# A minibinder against a YCII-related protein

The binder covers a mostly helical patch of its target, a YCII-related domain-containing protein from Bacteroidota, where a leucine and an isoleucine lie among charged and polar side chains. All structures and effects on binding here are a model's plausible guesses, and none has been measured.

Target: MFFIVRSQDHADKLAVRQEFTADHKAFLAKYTDQILIPGTLFLEEGGAAQGSIWIIKADSKEEVEKICLQDPFRINGLRKSVEIFIWSRVFPDKQVTI

Starting binder, 79 residues: SARRRRELAELAEIFIEVLRKPAPGAADVILEFLESLRSSFESREDARYLLEMFEYAARKYGVSGEALERVRAEMERRA

A model of the two together, with the target as the first chain:
Amino acid sequence: MFFIVRSQDHADKLAVRQEFTADHKAFLAKYTDQILIPGTLFLEEGGAAQGSIWIIKADSKEEVEKICLQDPFRINGLRKSVEIFIWSRVFPDKQVTI
Amino acid sequence: SARRRRELAELAEIFIEVLRKPAPGAADVILEFLESLRSSFESREDARYLLEMFEYAARKYGVSGEALERVRAEMERRA
């Protein structure tokens, strides 16, 4: 089953992002089998990070929530919001490499 | 069941790992999780086992403090 995790960051917490980037990357690496594509959102090229969209493969929403609980950015107050959606592909047989 | 107990023990260790970090939001994130995912605590037996494993993991990893006590109090309320 696939999920999207959409997060928004607090605009005034850039210091948290800088301080905990290494911890965040270690967390993503720990869950590489579930967090298939972690991505950062920007409104403009070269602008400030706004938040993230992650493509996740997991067996349940509870499993996704347990993973999100451990994000150092969330624990240290960078995330203004974290939303979890079930993600259903419109064309499940289509394969795309990115 | 043995699978259920293993899952709850693993969850307890995750809670303690989060609480080991010097972060002011650690307890709040765990409390939000407990509130949003009530299906993991539908039985009092599961809630009691989770609390038992939480206290065991806290002792094993030497975790103490106000954030841990806030989480423990909520888990005791559910057990």

The patch runs from target E62, E65 and K66, past L69 and Q70, to R74, I75 and N76. The binder meets it with helix 1, helix 2 and the loop between them. Replacements are always in the binder, and each design is compared with the incumbent, the best so far.

## Helix 2 and the loop before it

A26L enlarges an alanine early in helix 2 that only grazes target I75. In this variant, the binder's predicted hold on the target is far weaker. The model cannot place it reliably, perhaps because leucine has no room so close to I75.

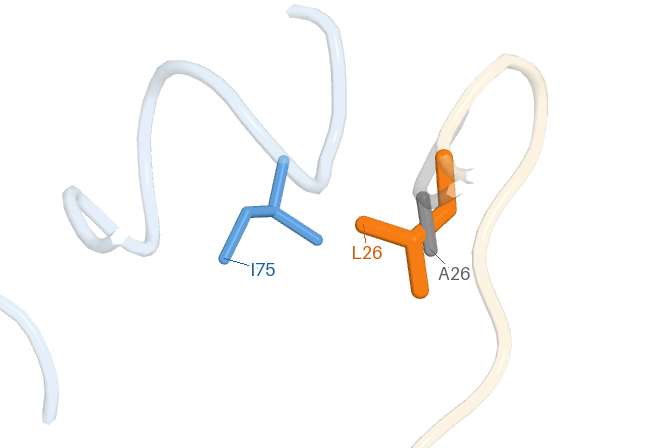
A26L near target I75, laid onto the incumbent's pose, with the old side chain gray, the new one orange and the target blue. Here and below, any dashes link polar atoms that lie close in one sampled model; a bond that most other predictions lack is treated as absent in the text.

F33W and L37F enlarge neighbors on helix 2: F33 rests on target E65, K66 and L69, and L37 on E62 and E65. Predicted affinity decreases. No dependable pose emerges; either larger side chain could be holding the helices apart.

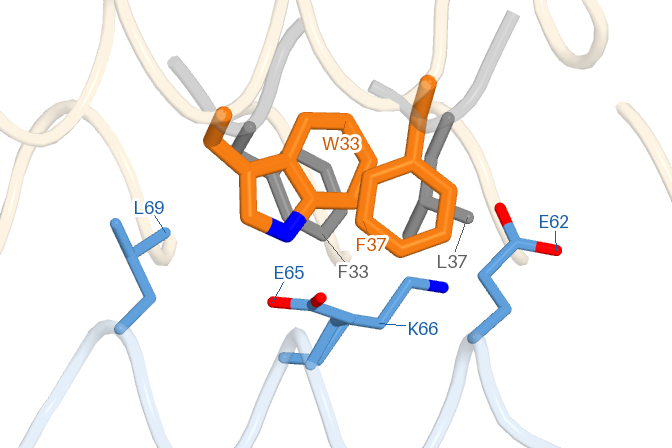
F33W and L37F with target E62, E65, K66 and L69.

A23N changes a loop alanine lying against target I75, while E32Y removes a salt bridge to target R74. The computed effect on binding is a reduction. The pose is uncertain, and either a polar amide beside isoleucine or the change facing R74 could be responsible.

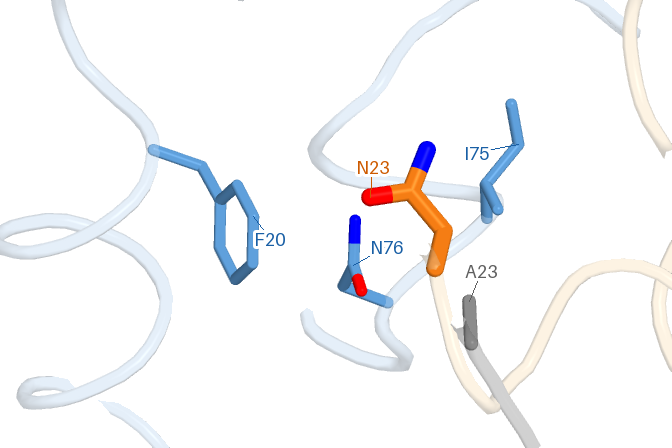
A23N with target F20, I75 and N76.

A23E and V29R put charges where alanine meets target I75 and valine meets target L69 and R74. The modelled hold is much weaker, with no settled pose. Both plausibly hurt, since burying charge against hydrocarbon is costly and the new arginine may repel R74.

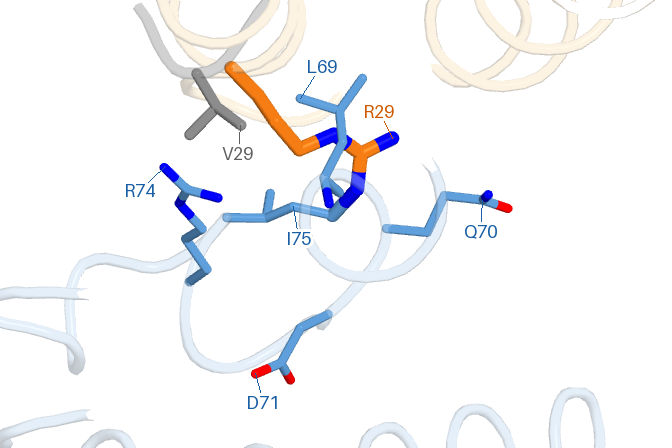
V29R with target L69, Q70, D71, R74 and I75.

A26L, beside target I75, now comes with S40N, which replaces a serine hydrogen-bonded to target E62. Predicted affinity falls sharply, and placement is again unreliable. A26L does this alone, so we learn little about S40N.

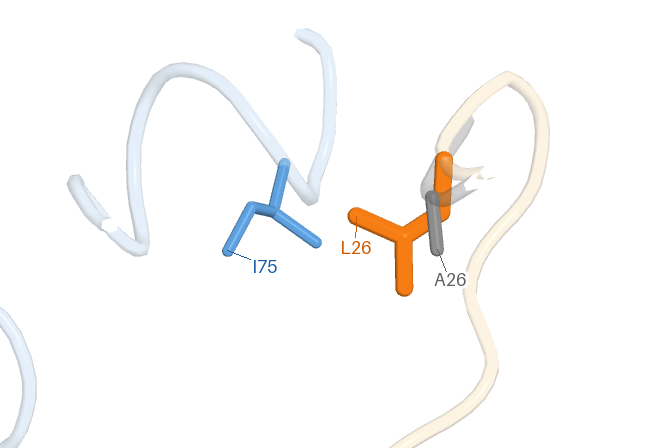
A26L near target I75, superposed on the incumbent's pose.

G25A adds a methyl group where glycine just brushes target I75; E66P changes a residue in binder helix 4 with no steady target contact. The computed effect is a large improvement, and both are carried forward. A25 now packs on I75, the backbones of A25 and A26 hydrogen-bond to the I75 backbone, and binder P24 settles against target N76. Alanine may steady the first helical turn, presenting its free amides to the target. P66 makes no steady contact either, but an indirect contribution cannot be excluded.

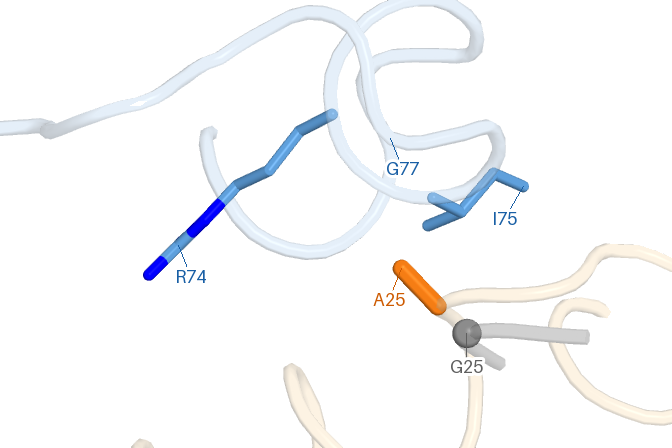
G25A with target R74, I75 and G77.

## Helices 1 and 2 across the patch

I14S shortens a helix 1 side chain that lies across target K66 and Q70. The predicted hold is far weaker. Serine makes a hydrogen bond to Q70 involving backbone, binder V18 reaches target L69, and binder E17 pairs with target K30. These apparently cannot make up for isoleucine's nonpolar packing.

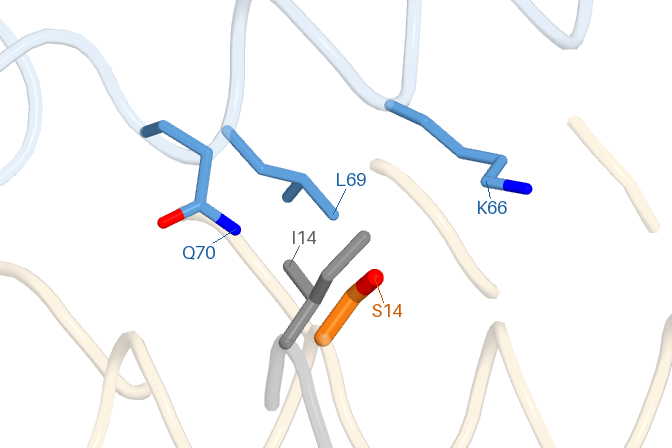
I14S with target K66, L69 and Q70.

R4H replaces an arginine salt-bridged to target E62, and A25V enlarges the alanine that packs and hydrogen-bonds at target I75. Modelled affinity drops steeply. H4 has no steady partner; V25 packs on I75 and N76, but the backbone bonds from positions 25 and 26 disappear. I suspect the branched valine displaces the helix start, although the lost salt bridge may contribute.

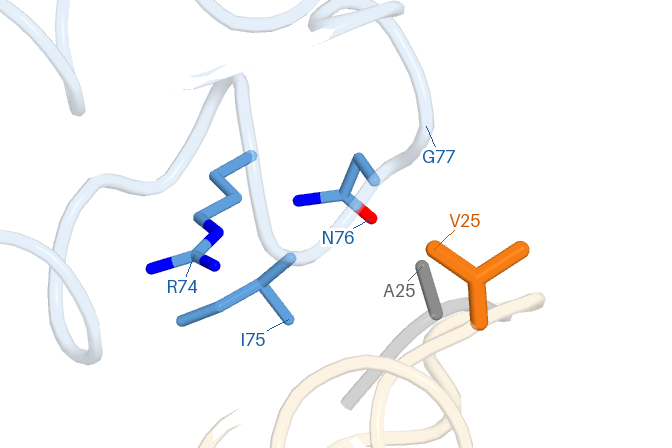
A25V with target R74, I75, N76 and G77.

L11V trims a leucine resting on target K66, and E32K reverses the charge of the glutamate paired with target R74. The predicted effect is an improvement, and both join the incumbent. V11 hardly reaches K66, K32 sits near the like-charged R74, and binder E7 approaches the like-charged target E62. None of that explains a gain. Binder I14 does now pack on target L69, so the smaller valine may let helix 1 seat better.

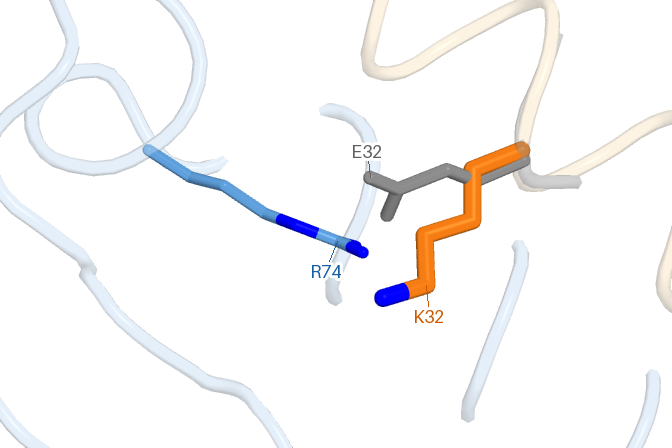
E32K with target R74.

I30F puts a ring in place of a helix 2 isoleucine that touches target L69. The modelled hold is much weaker, and the binder has no convincing placement. Phenylalanine probably overfills the space beside L69.

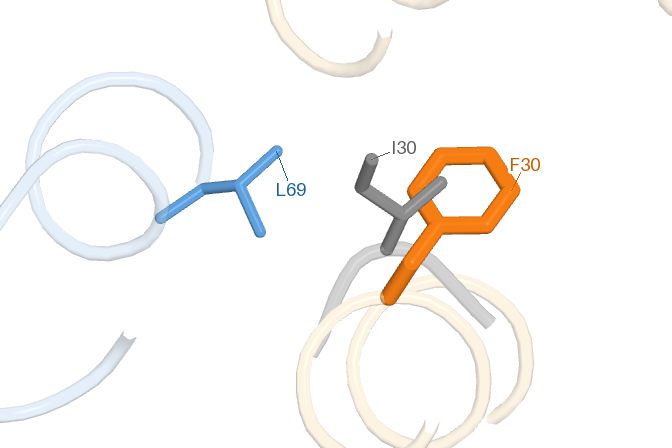
I30F with target L69.

R4M replaces the arginine paired with target E62, while F33Y adds a hydroxyl to the ring on target E65, K66 and L69. Predicted affinity is roughly maintained, and the incumbent stays. Y33 keeps the same partners, M4 has no steady contact, and binder E7 is no longer close to E62. Tyrosine seems tolerated and the salt bridge dispensable, though opposing effects could be cancelling.

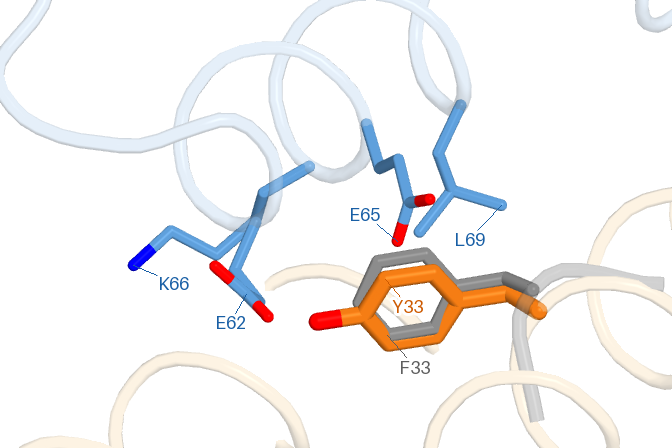
F33Y with target E62, E65, K66 and L69.

I16V shortens a helix 1 residue with no steady target contact. The computed effect on binding is an improvement, and V16 is kept. Valine makes no steady contact either, so the interface offers no explanation; a change in the binder's own packing is possible.

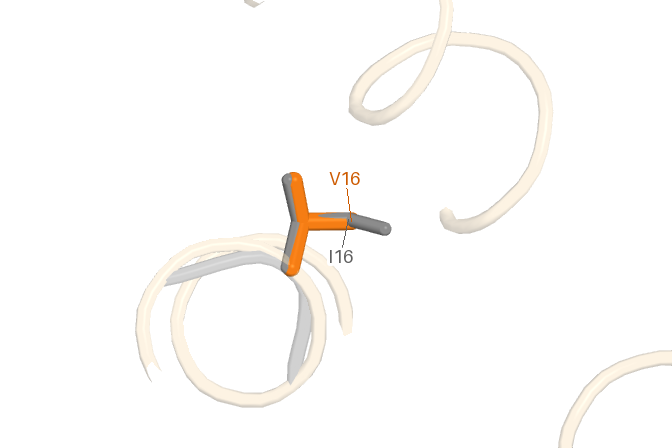
I16V, with no target residue close enough to be drawn.

V29I enlarges the valine on target L69 and R74, and K32E restores glutamate where lysine now only skims R74. The predicted hold is far weaker. The R74 salt bridge returns, I29 also reaches target I75, and binder V11 packs on target K66, but A26 loses its backbone bond to I75. The extra bulk may lever the helix start away, though the replacements cannot be separated.

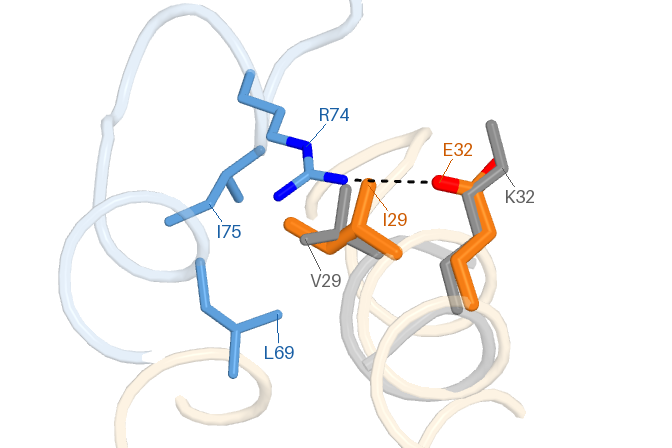
V29I and K32E with target L69, R74 and I75.

## The loop and the helical faces beside it

P22L and P24H replace the loop prolines, of which P22 grazes target N76 and P24 packs against it. Predicted affinity decreases greatly, and the pose becomes uncertain. Proline restricts the backbone, so losing either may loosen the turn leading into helix 2.

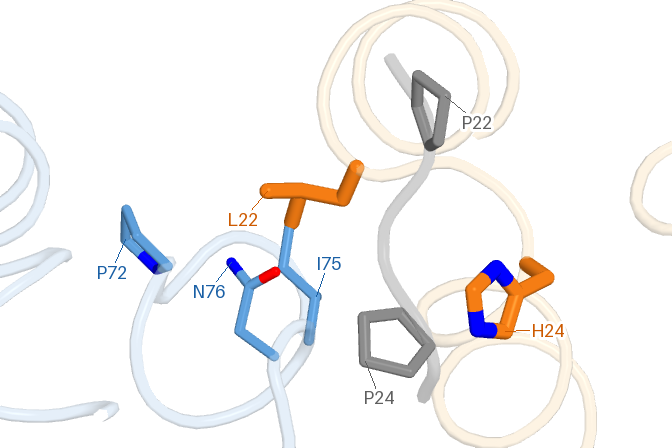
P22L and P24H laid onto the incumbent's pose, with target P72, I75 and N76.

R4K alters the arginine paired with target E62, and F33N removes the ring covering target E65, K66 and L69. The computed effect is a large reduction. K4 finds no steady partner and N33 keeps only L69, while binder V11 and V18 gain packing on K66 and L69, respectively. Since the R4M design loses the same salt bridge without apparent harm, the missing ring is the likelier cause.

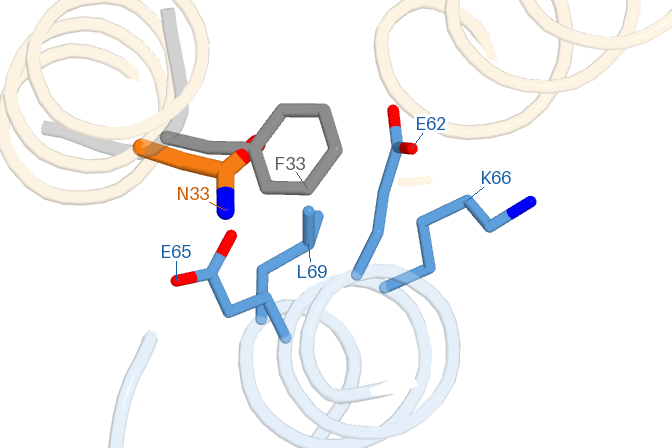
F33N with target E62, E65, K66 and L69.

A23L enlarges the loop alanine against target I75. The modelled hold is far weaker, with no trustworthy pose. Leucine is nonpolar, so together with the asparagine and glutamate designs this suggests that size is the limit here.

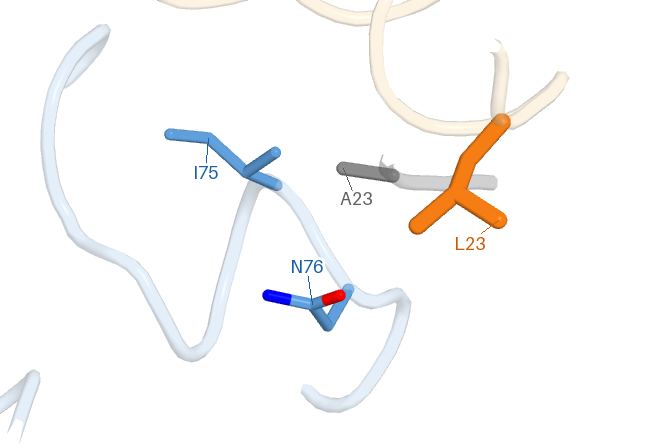
A23L with target I75 and N76.

K32E reverses the charge skimming target R74, while F33L substitutes an aliphatic side chain for the ring on target E65, K66 and L69. Predicted affinity falls heavily, and the model cannot settle the complex. Leucine may cover too little surface, but both designs that restore E32 fare badly, so glutamate may share the blame.

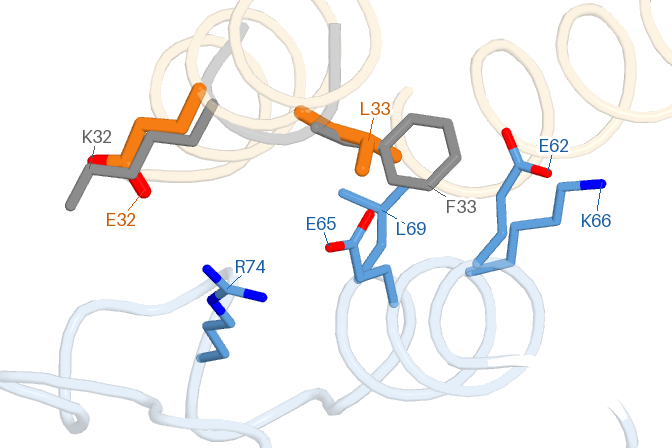
K32E and F33L with target E62, E65, K66, L69 and R74.

F15H changes a helix 1 ring that lightly touches target L69, and A26L replaces the alanine whose backbone now bonds to target I75. The predicted effect is a large reduction, again without a reliable pose. Crowding at position 26 could account for it, leaving the histidine's role open.

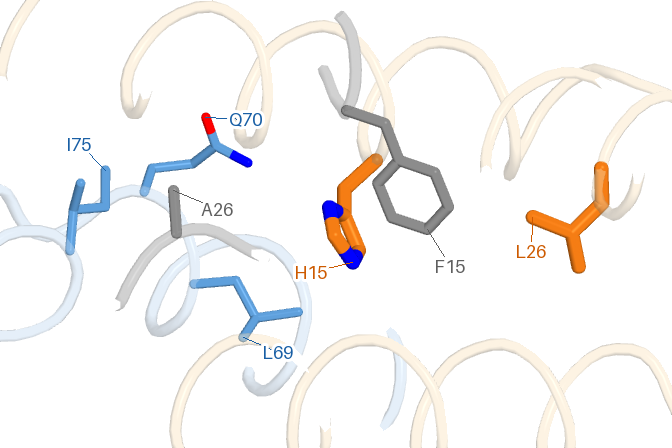
F15H and A26L with target L69, Q70 and I75.

## The interface as a whole

The best design carries L11V, I16V, G25A, E32K and E66P. Its interface is confidently modelled, and its predicted binding is far better than the start's.

Final binder: SARRRRELAEVAEIFVEVLRKPAPAAADVILKFLESLRSSFESREDARYLLEMFEYAARKYGVSGPALERVRAEMERRA

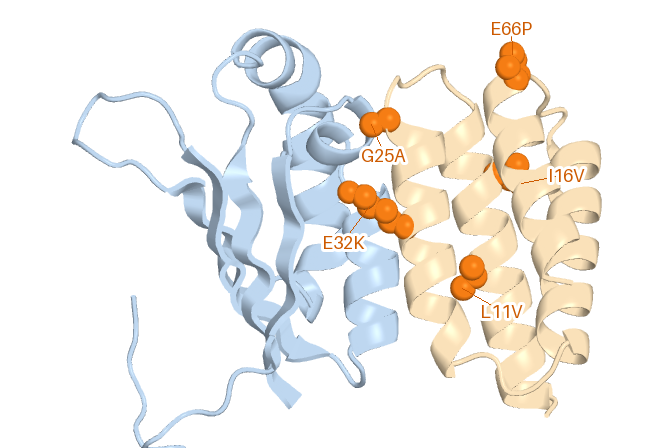
The final complex, with the target pale blue, the binder pale orange and side chains that differ from the start as orange spheres.

The predictions favor a close fit around target I75: small alanines at binder positions 23, 25 and 26, with the backbone of the latter two hydrogen-bonded to I75, and the loop prolines retained. Every design that puts more than alanine at those three positions fares worse.

Around target K66, L69 and Q70, they favor nonpolar side chains of matched size: isoleucine at binder 14 and 30, valine at 29, and phenylalanine or perhaps tyrosine at 33, although the evidence for 29 and 33 comes from paired replacements. Binder V18 and L37 extend the packing to either side.

Polar contacts line the edge, with binder R4 meeting target E62, E10 meeting K66 and S36 meeting E65. The salt bridges tested, to E62 and R74, appear expendable. The models argue chiefly against crowding the loop and the start of helix 2, stripping nonpolar surface from position 14 or 33, and giving up the backbone bonds to I75 for extra side-chain contact.